A nanobody against an MTH1187 family thiamine-binding protein

How does a binder grip a surface where charged side chains surround a few hydrocarbon ones? Charges are comfortable in water, so pairing them may earn little, while covering the nonpolar parts risks burying a charge without a partner. That was the problem posed by a mostly helical, acid-rich site on an MTH1187 family thiamine-binding protein from a Gemmatimonadota bacterium.

The target sequence was: MLFNVTMIPIGAGDNLTEPIAAVVRRIADSGLSYQLTGTSTLIEGEWREVMPLLEACVNELAERHPRVYASITIDHHPGKTDRIREAVQNVEEALGREVRTEP

The starting nanobody was: QVQLVESGGGLVRPGGSLRLSCAASGSILRFYFMGWYRQAPGKQRELVARIFDDGDTKYADSVKGRFTISRDNAKNAVYLQMNSLKPEDTAVYYCNAMAKDYLGRYYWGQGTQVTVSS

Predicted starting complex, target first:
């Protein structure tokens, strides 16, 4: 499964670097495949691997913030792997050119 | 503090077997899952096997049919039986677990070397 996740701690003000770093550290420590983007984090894994991780991330943010908003989008394609890289490559093939994935 | 302690690594010839063990010391924590990762020099760490608290298992394709993961919930221990070992299985093997608590912390062992060579 490919998860696209955004977590926003409410009440953190303009500087979100520390809360985001804490979440990303937990994701990195999980050993699951992931990619941090400008507005979200892609995580590849099974439901039973990712959903407890996401719950833990929300709970960690809630230790320091009065409210947490999270958005989770799931793309389930049985039998497919390495989908973080493959999704970009499939668009590049359809366009017939490379696309910019970094600024 | 909780520590995962691996044992059972070593040198073995191709086609041989090893059994890795990992136990949580100094803790009564329960885990959502326990498992094994491995990392060869110059390569990324990869999942080898995982076992969930209900006994369901997951294996990397490269080890299916050769490796078996099991756990003892009473001891908070996980085991990896490795059969039909190949030189490509040479790596440092790391035990990993996710705590079954509010913060869901991950724990990693220090690793145990497995070398498959003539």

Numbering runs sequentially along each chain, without an antibody scheme. All structures and binding effects here are computational estimates, and only experiments could confirm them.

In the starting model, the nanobody's CDR2 loop met target E46, R48 and E49, largely through salt bridges. CDR3 reached from target R26 and D29 across P52 and L53 to N59, E60 and E63. CDR1 touched target P52, and framework Y37 and W108 met target residues 29 to 31. Every substitution was in the nanobody, and each mutant was compared with the working design, the best up to that point.

The first mutant combined Y32W in CDR1 with Y102W and Y106F in CDR3, and the predicted effect was neutral. W32 still lay against target P52, while W102 kept its hold on N59 but lost E63. F106 covered target D29, S30 and L53 as tyrosine had, suggesting that the hydroxyl there was dispensable.

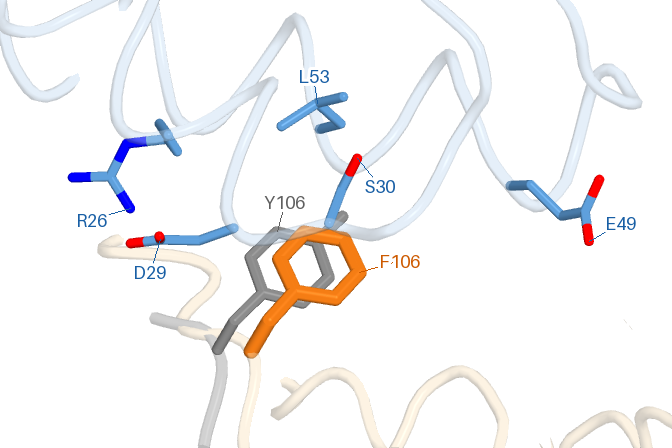
Y106F near target D29, S30 and L53, with the old side chain gray, the new one orange and target residues blue. These views use one predicted model apiece and draw its polar contacts as dashes; the discussion ignores those that don't recur across predictions.

F52Y, Y102W and Y106M together were inferior by the score. No reliable pose emerged, so new contacts could not be read. Y102W had been tolerated in other company, which cast suspicion on the hydroxyl added beside target R48 and E49 or the ring removed beside L53.

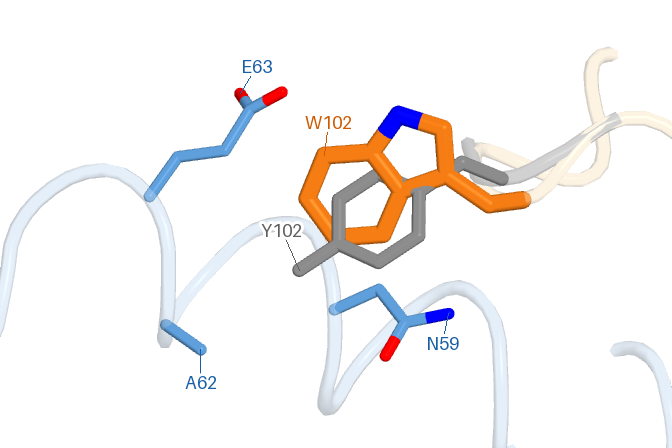
Y102W beside target N59, A62 and E63.

Combining F52V, D53N and G104V was predicted to weaken binding greatly. The model could not place this mutant with confidence. The substitutions removed a ring and a charge facing target R48 and added bulk to a glycine whose backbone had bonded to R26; any of these might have been responsible.

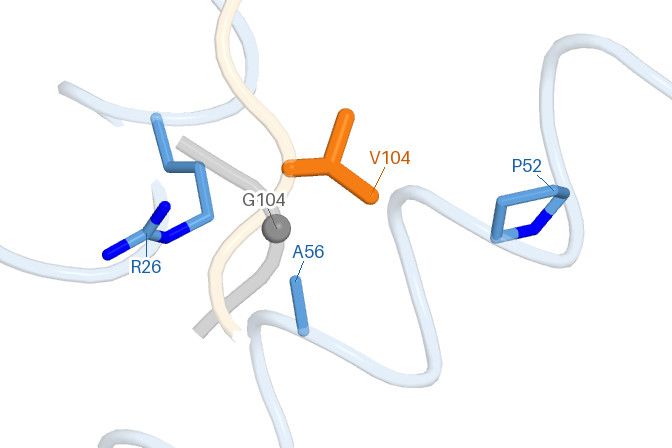
G104V with target R26, P52 and A56.

Y102R alone left the modelled interaction about as strong as before. Arginine kept the backbone hydrogen bond to target N59 and replaced the ring's contact with E63 by a salt bridge. The charge pair apparently only repaid what the ring had provided.

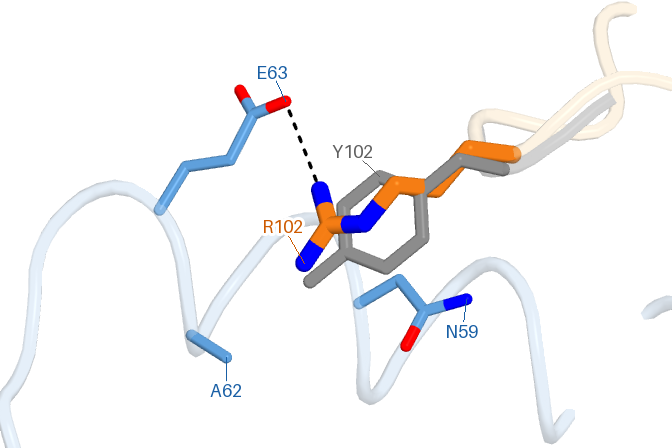
Y102R beside target N59, A62 and E63.

D56W, in CDR2, was likewise expected neither to help nor to hurt. A salt bridge to target R48 gave way to an indole resting against E46 and R48. With nanobody D53 and D54 also pairing with that arginine, one acid may have been expendable.

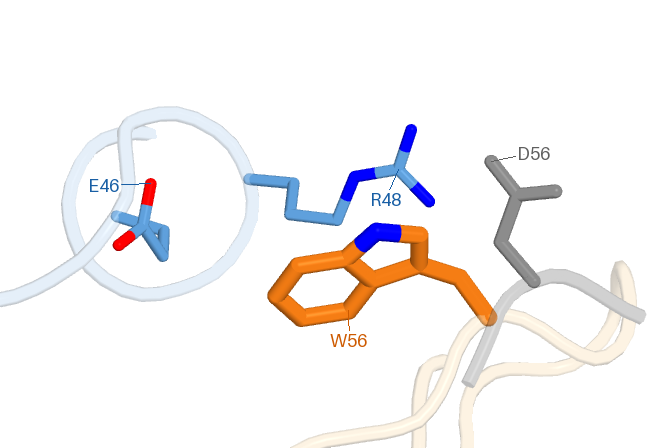
D56W next to target E46 and R48.

For K58R, M98V and L103V together, the predicted effect was negative. The docking was too uncertain to interpret. Position 58 stayed positive, but both valines shortened side chains that had reached target P52 and E60, a possible but unproven cause.

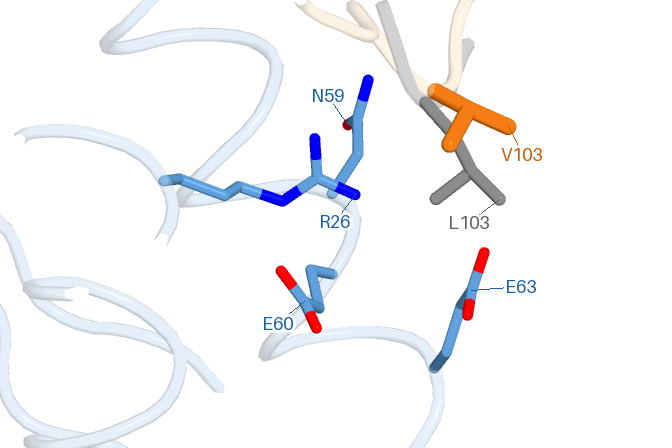
L103V among target R26, N59, E60 and E63.

The single substitution F52P was expected to hurt. The original phenylalanine had leaned on target R48 and E49, and the mutant found no dependable placement. Proline offers no broad face for those long side chains, and it may also have distorted CDR2.

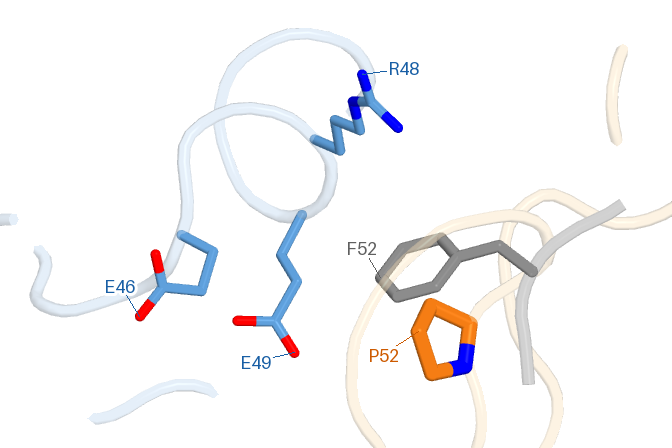
F52P near target E46, R48 and E49.

A mutant carrying F33K, D53E and Y106L proved far inferior by the score. Its binding geometry was unresolved. It put a positive charge where a ring had grazed target R48 and E49, lengthened an acid paired with R48, and removed the ring over L53, so the blame could not be apportioned.

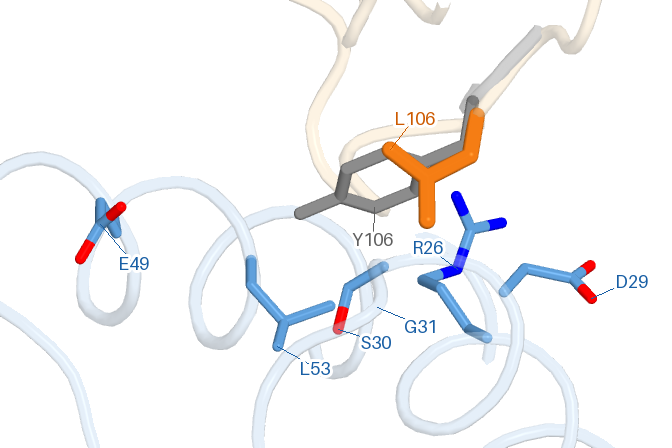
Y106L, with the mutant laid onto the earlier design's pose, near target D29, S30 and L53.

With R50F, L103G and Y106S, the modelled interaction got much weaker. No credible complex was obtained. The salt bridge to target E49 was no longer possible, and the side chains that had covered E60 and L53 were stripped back, plausibly giving up too much at once.

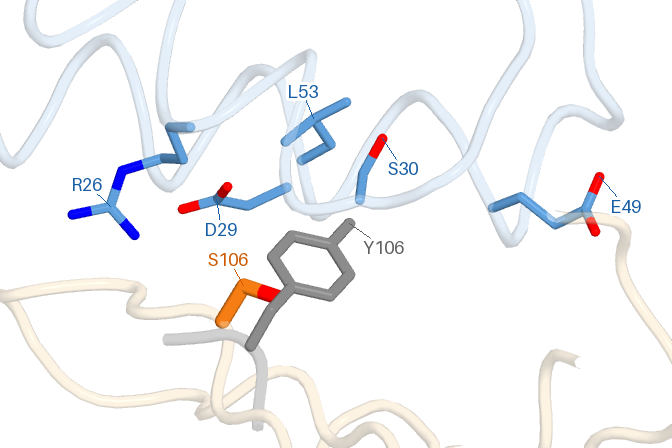
Y106S with target D29, S30 and L53.

F52E, D53E and G104W had a strongly negative predicted effect. Here too the pose was uncertain. An acid near target E49 could be repelled, and tryptophan could crowd the backbone's approach to R26, but neither was tested alone.

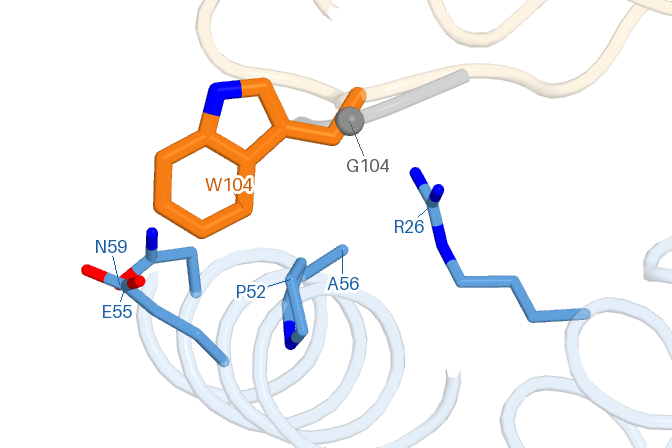
G104W among target R26, P52, A56 and N59.

N96W, at the base of CDR3, made no clear difference to the score. Asparagine had only brushed target D29, whereas tryptophan lay against S30 and hydrogen-bonded to its backbone. Nanobody K58 meanwhile lost its close fit against target E49. The working design was still the starting sequence.

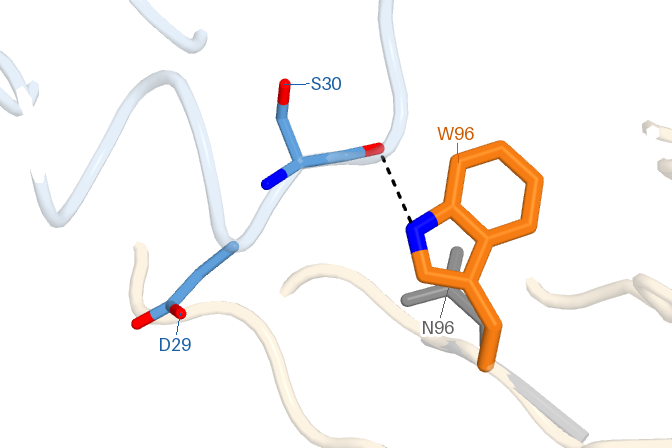
N96W beside target D29 and S30.

D101T, in CDR3, was predicted to strengthen binding, and this mutant became the working design. Neither residue made a lasting contact with the target, so contacts did not explain the gain. Removing a negative charge near an acidic surface, or changing the loop's preferred shape, might have helped.

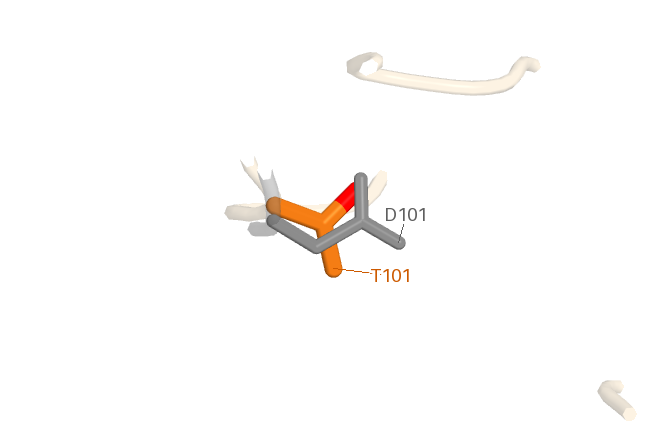
D101T, with no target residue close enough to be drawn.

On that background, M98Y was superior by the score and was also carried forward. Methionine had simply touched target P52; tyrosine kept that contact and added a hydrogen bond to its backbone. Nanobody Y32 gained a hydrogen bond to target R48 and K100 reached P52, although F52 lost touch with E49. Aromatic rings sit well against proline, and the hydroxyl probably anchored this one.

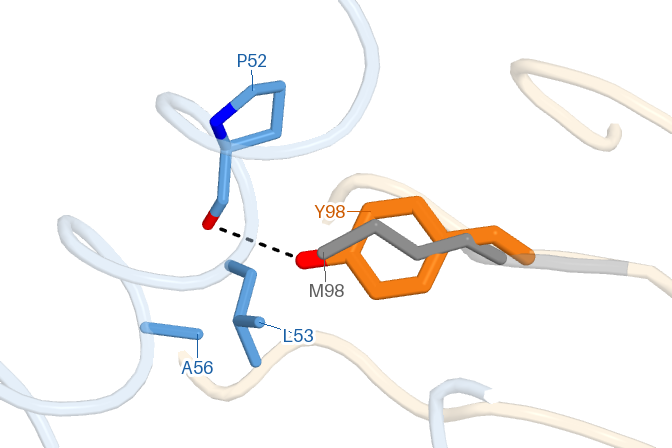
M98Y with target P52, L53 and A56.

D56E, K100R and Y102S together made the modelled interaction weaker. E56 preserved the salt bridge to target R48, and R100 added one to E55. S102 retained the backbone bond to target N59 but lost the ring's contacts with N59 and E63. Since tryptophan and arginine had been tolerated there, serine may have been too small, though it was not isolated.

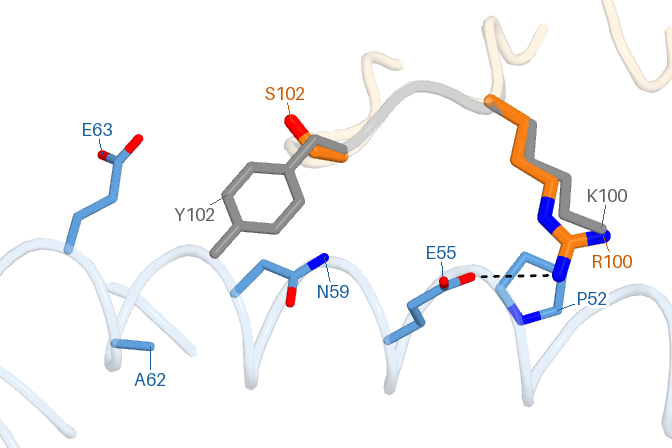
Y102S and K100R near target P52, E55, N59 and E63.

The combination of F52M, K58D and Y98W was expected to hurt badly. It yielded no trustworthy pose. Aspartate reversed a charge that had paired with target E46 and E49, an obvious liability, but the ring at nanobody position 52 and the hydroxyl at 98 disappeared too.

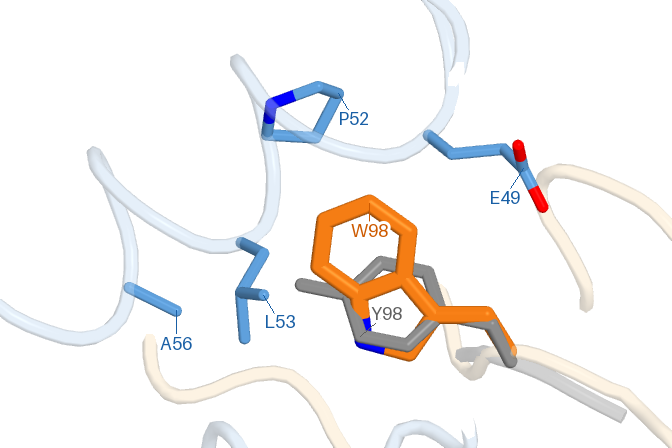
Y98W among target E49, P52, L53 and A56.

For Y106R alone, the predicted effect was strongly negative. Arginine still touched target D29 and S30, but it lost L53 and formed no salt bridge with D29. Other contacts shifted, and nanobody Y32 and D53 both lost their bonds to target R48. The position seemed to need a ring covering the leucine, which a charged group could not replace.

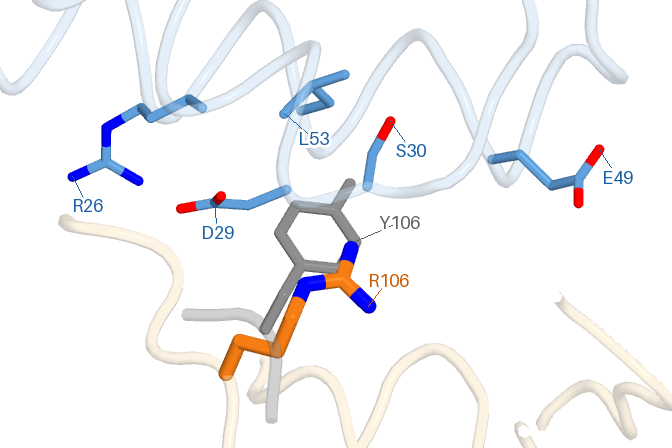
Y106R near target D29, S30 and L53.

Y98L was predicted to weaken binding sharply. Leucine only skimmed target P52 and L53 and could not make the backbone hydrogen bond. The links from nanobody Y32 and D53 to target R48, and from K100 to P52, also vanished. Hydrophobicity alone was apparently insufficient without reach.

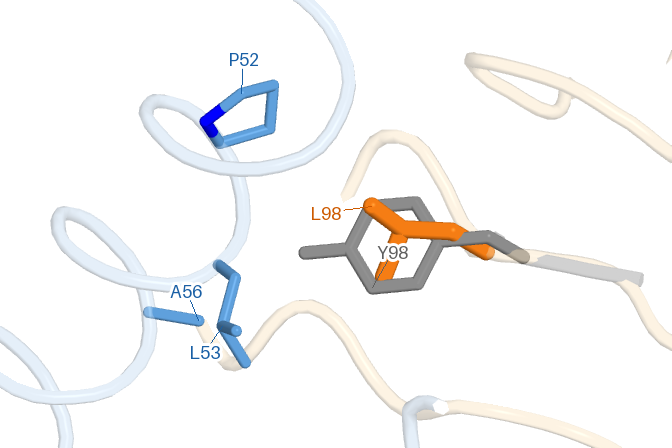
Y98L with target P52, L53 and A56.

With F33Y, F52W and K58R, the modelled interaction got stronger, and this mutant became the working design. W52 spanned target R48 and E49 and hydrogen-bonded to the backbone of R48, which phenylalanine's ring could not do. R58 lay along target E46 and E49 but kept a salt bridge only to E49, and Y33 barely reached the target. Nanobody D53 lost its bridge to target R48, and K100 left P52. The indole was an attractive explanation, but the gain belonged to all three substitutions together.

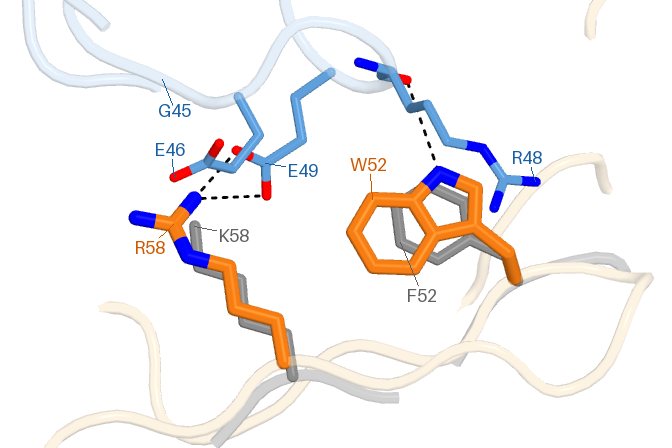
K58R and F52W beside target G45, E46, R48 and E49.

That design was the best overall. It carried F33Y, F52W, K58R, M98Y and D101T, had a confidently modelled interface, and was far superior to the start by the score.

Its sequence was: QVQLVESGGGLVRPGGSLRLSCAASGSILRFYYMGWYRQAPGKQRELVARIWDDGDTRYADSVKGRFTISRDNAKNAVYLQMNSLKPEDTAVYYCNAYAKTYLGRYYWGQGTQVTVSS

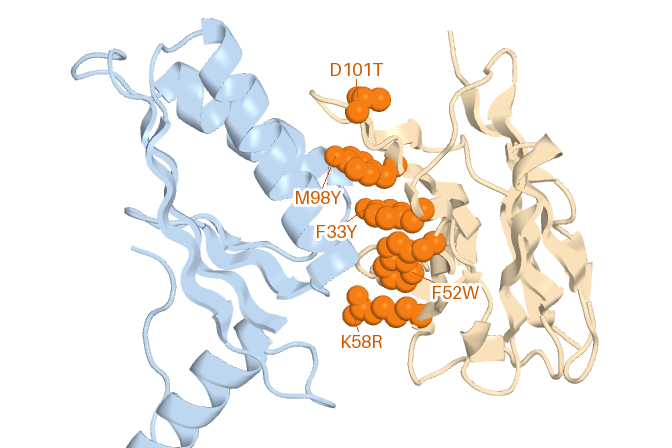
The whole final complex, with the target pale blue, the nanobody pale orange and the side chains that differ from the start as orange spheres.

What did this target want? The predictions favored aromatic rings over its nonpolar patch: tyrosine at nanobody position 98, bonding to the backbone of target P52, and tyrosine or perhaps phenylalanine at 106, covering L53. They favored a large ring at nanobody 52 against target R48 and E49, with tryptophan in the best design. Around these sat positive side chains at nanobody 50 and 58 for target E49, and acids at 54 and 56 for R48, although 56 also accepted tryptophan. Threonine was preferred to aspartate at 101, and long or bulky residues were tolerated at 102.

The predictions argued against proline at nanobody 52, leucine at 98 and arginine at 106. Less directly, since the evidence came from combined substitutions, they argued against an acid at 58 and against changing L103 or G104, whose backbones held target R26. New salt bridges brought no evident benefit, whereas both gains that came with new contacts featured a ring that also hydrogen-bonded to the target's backbone.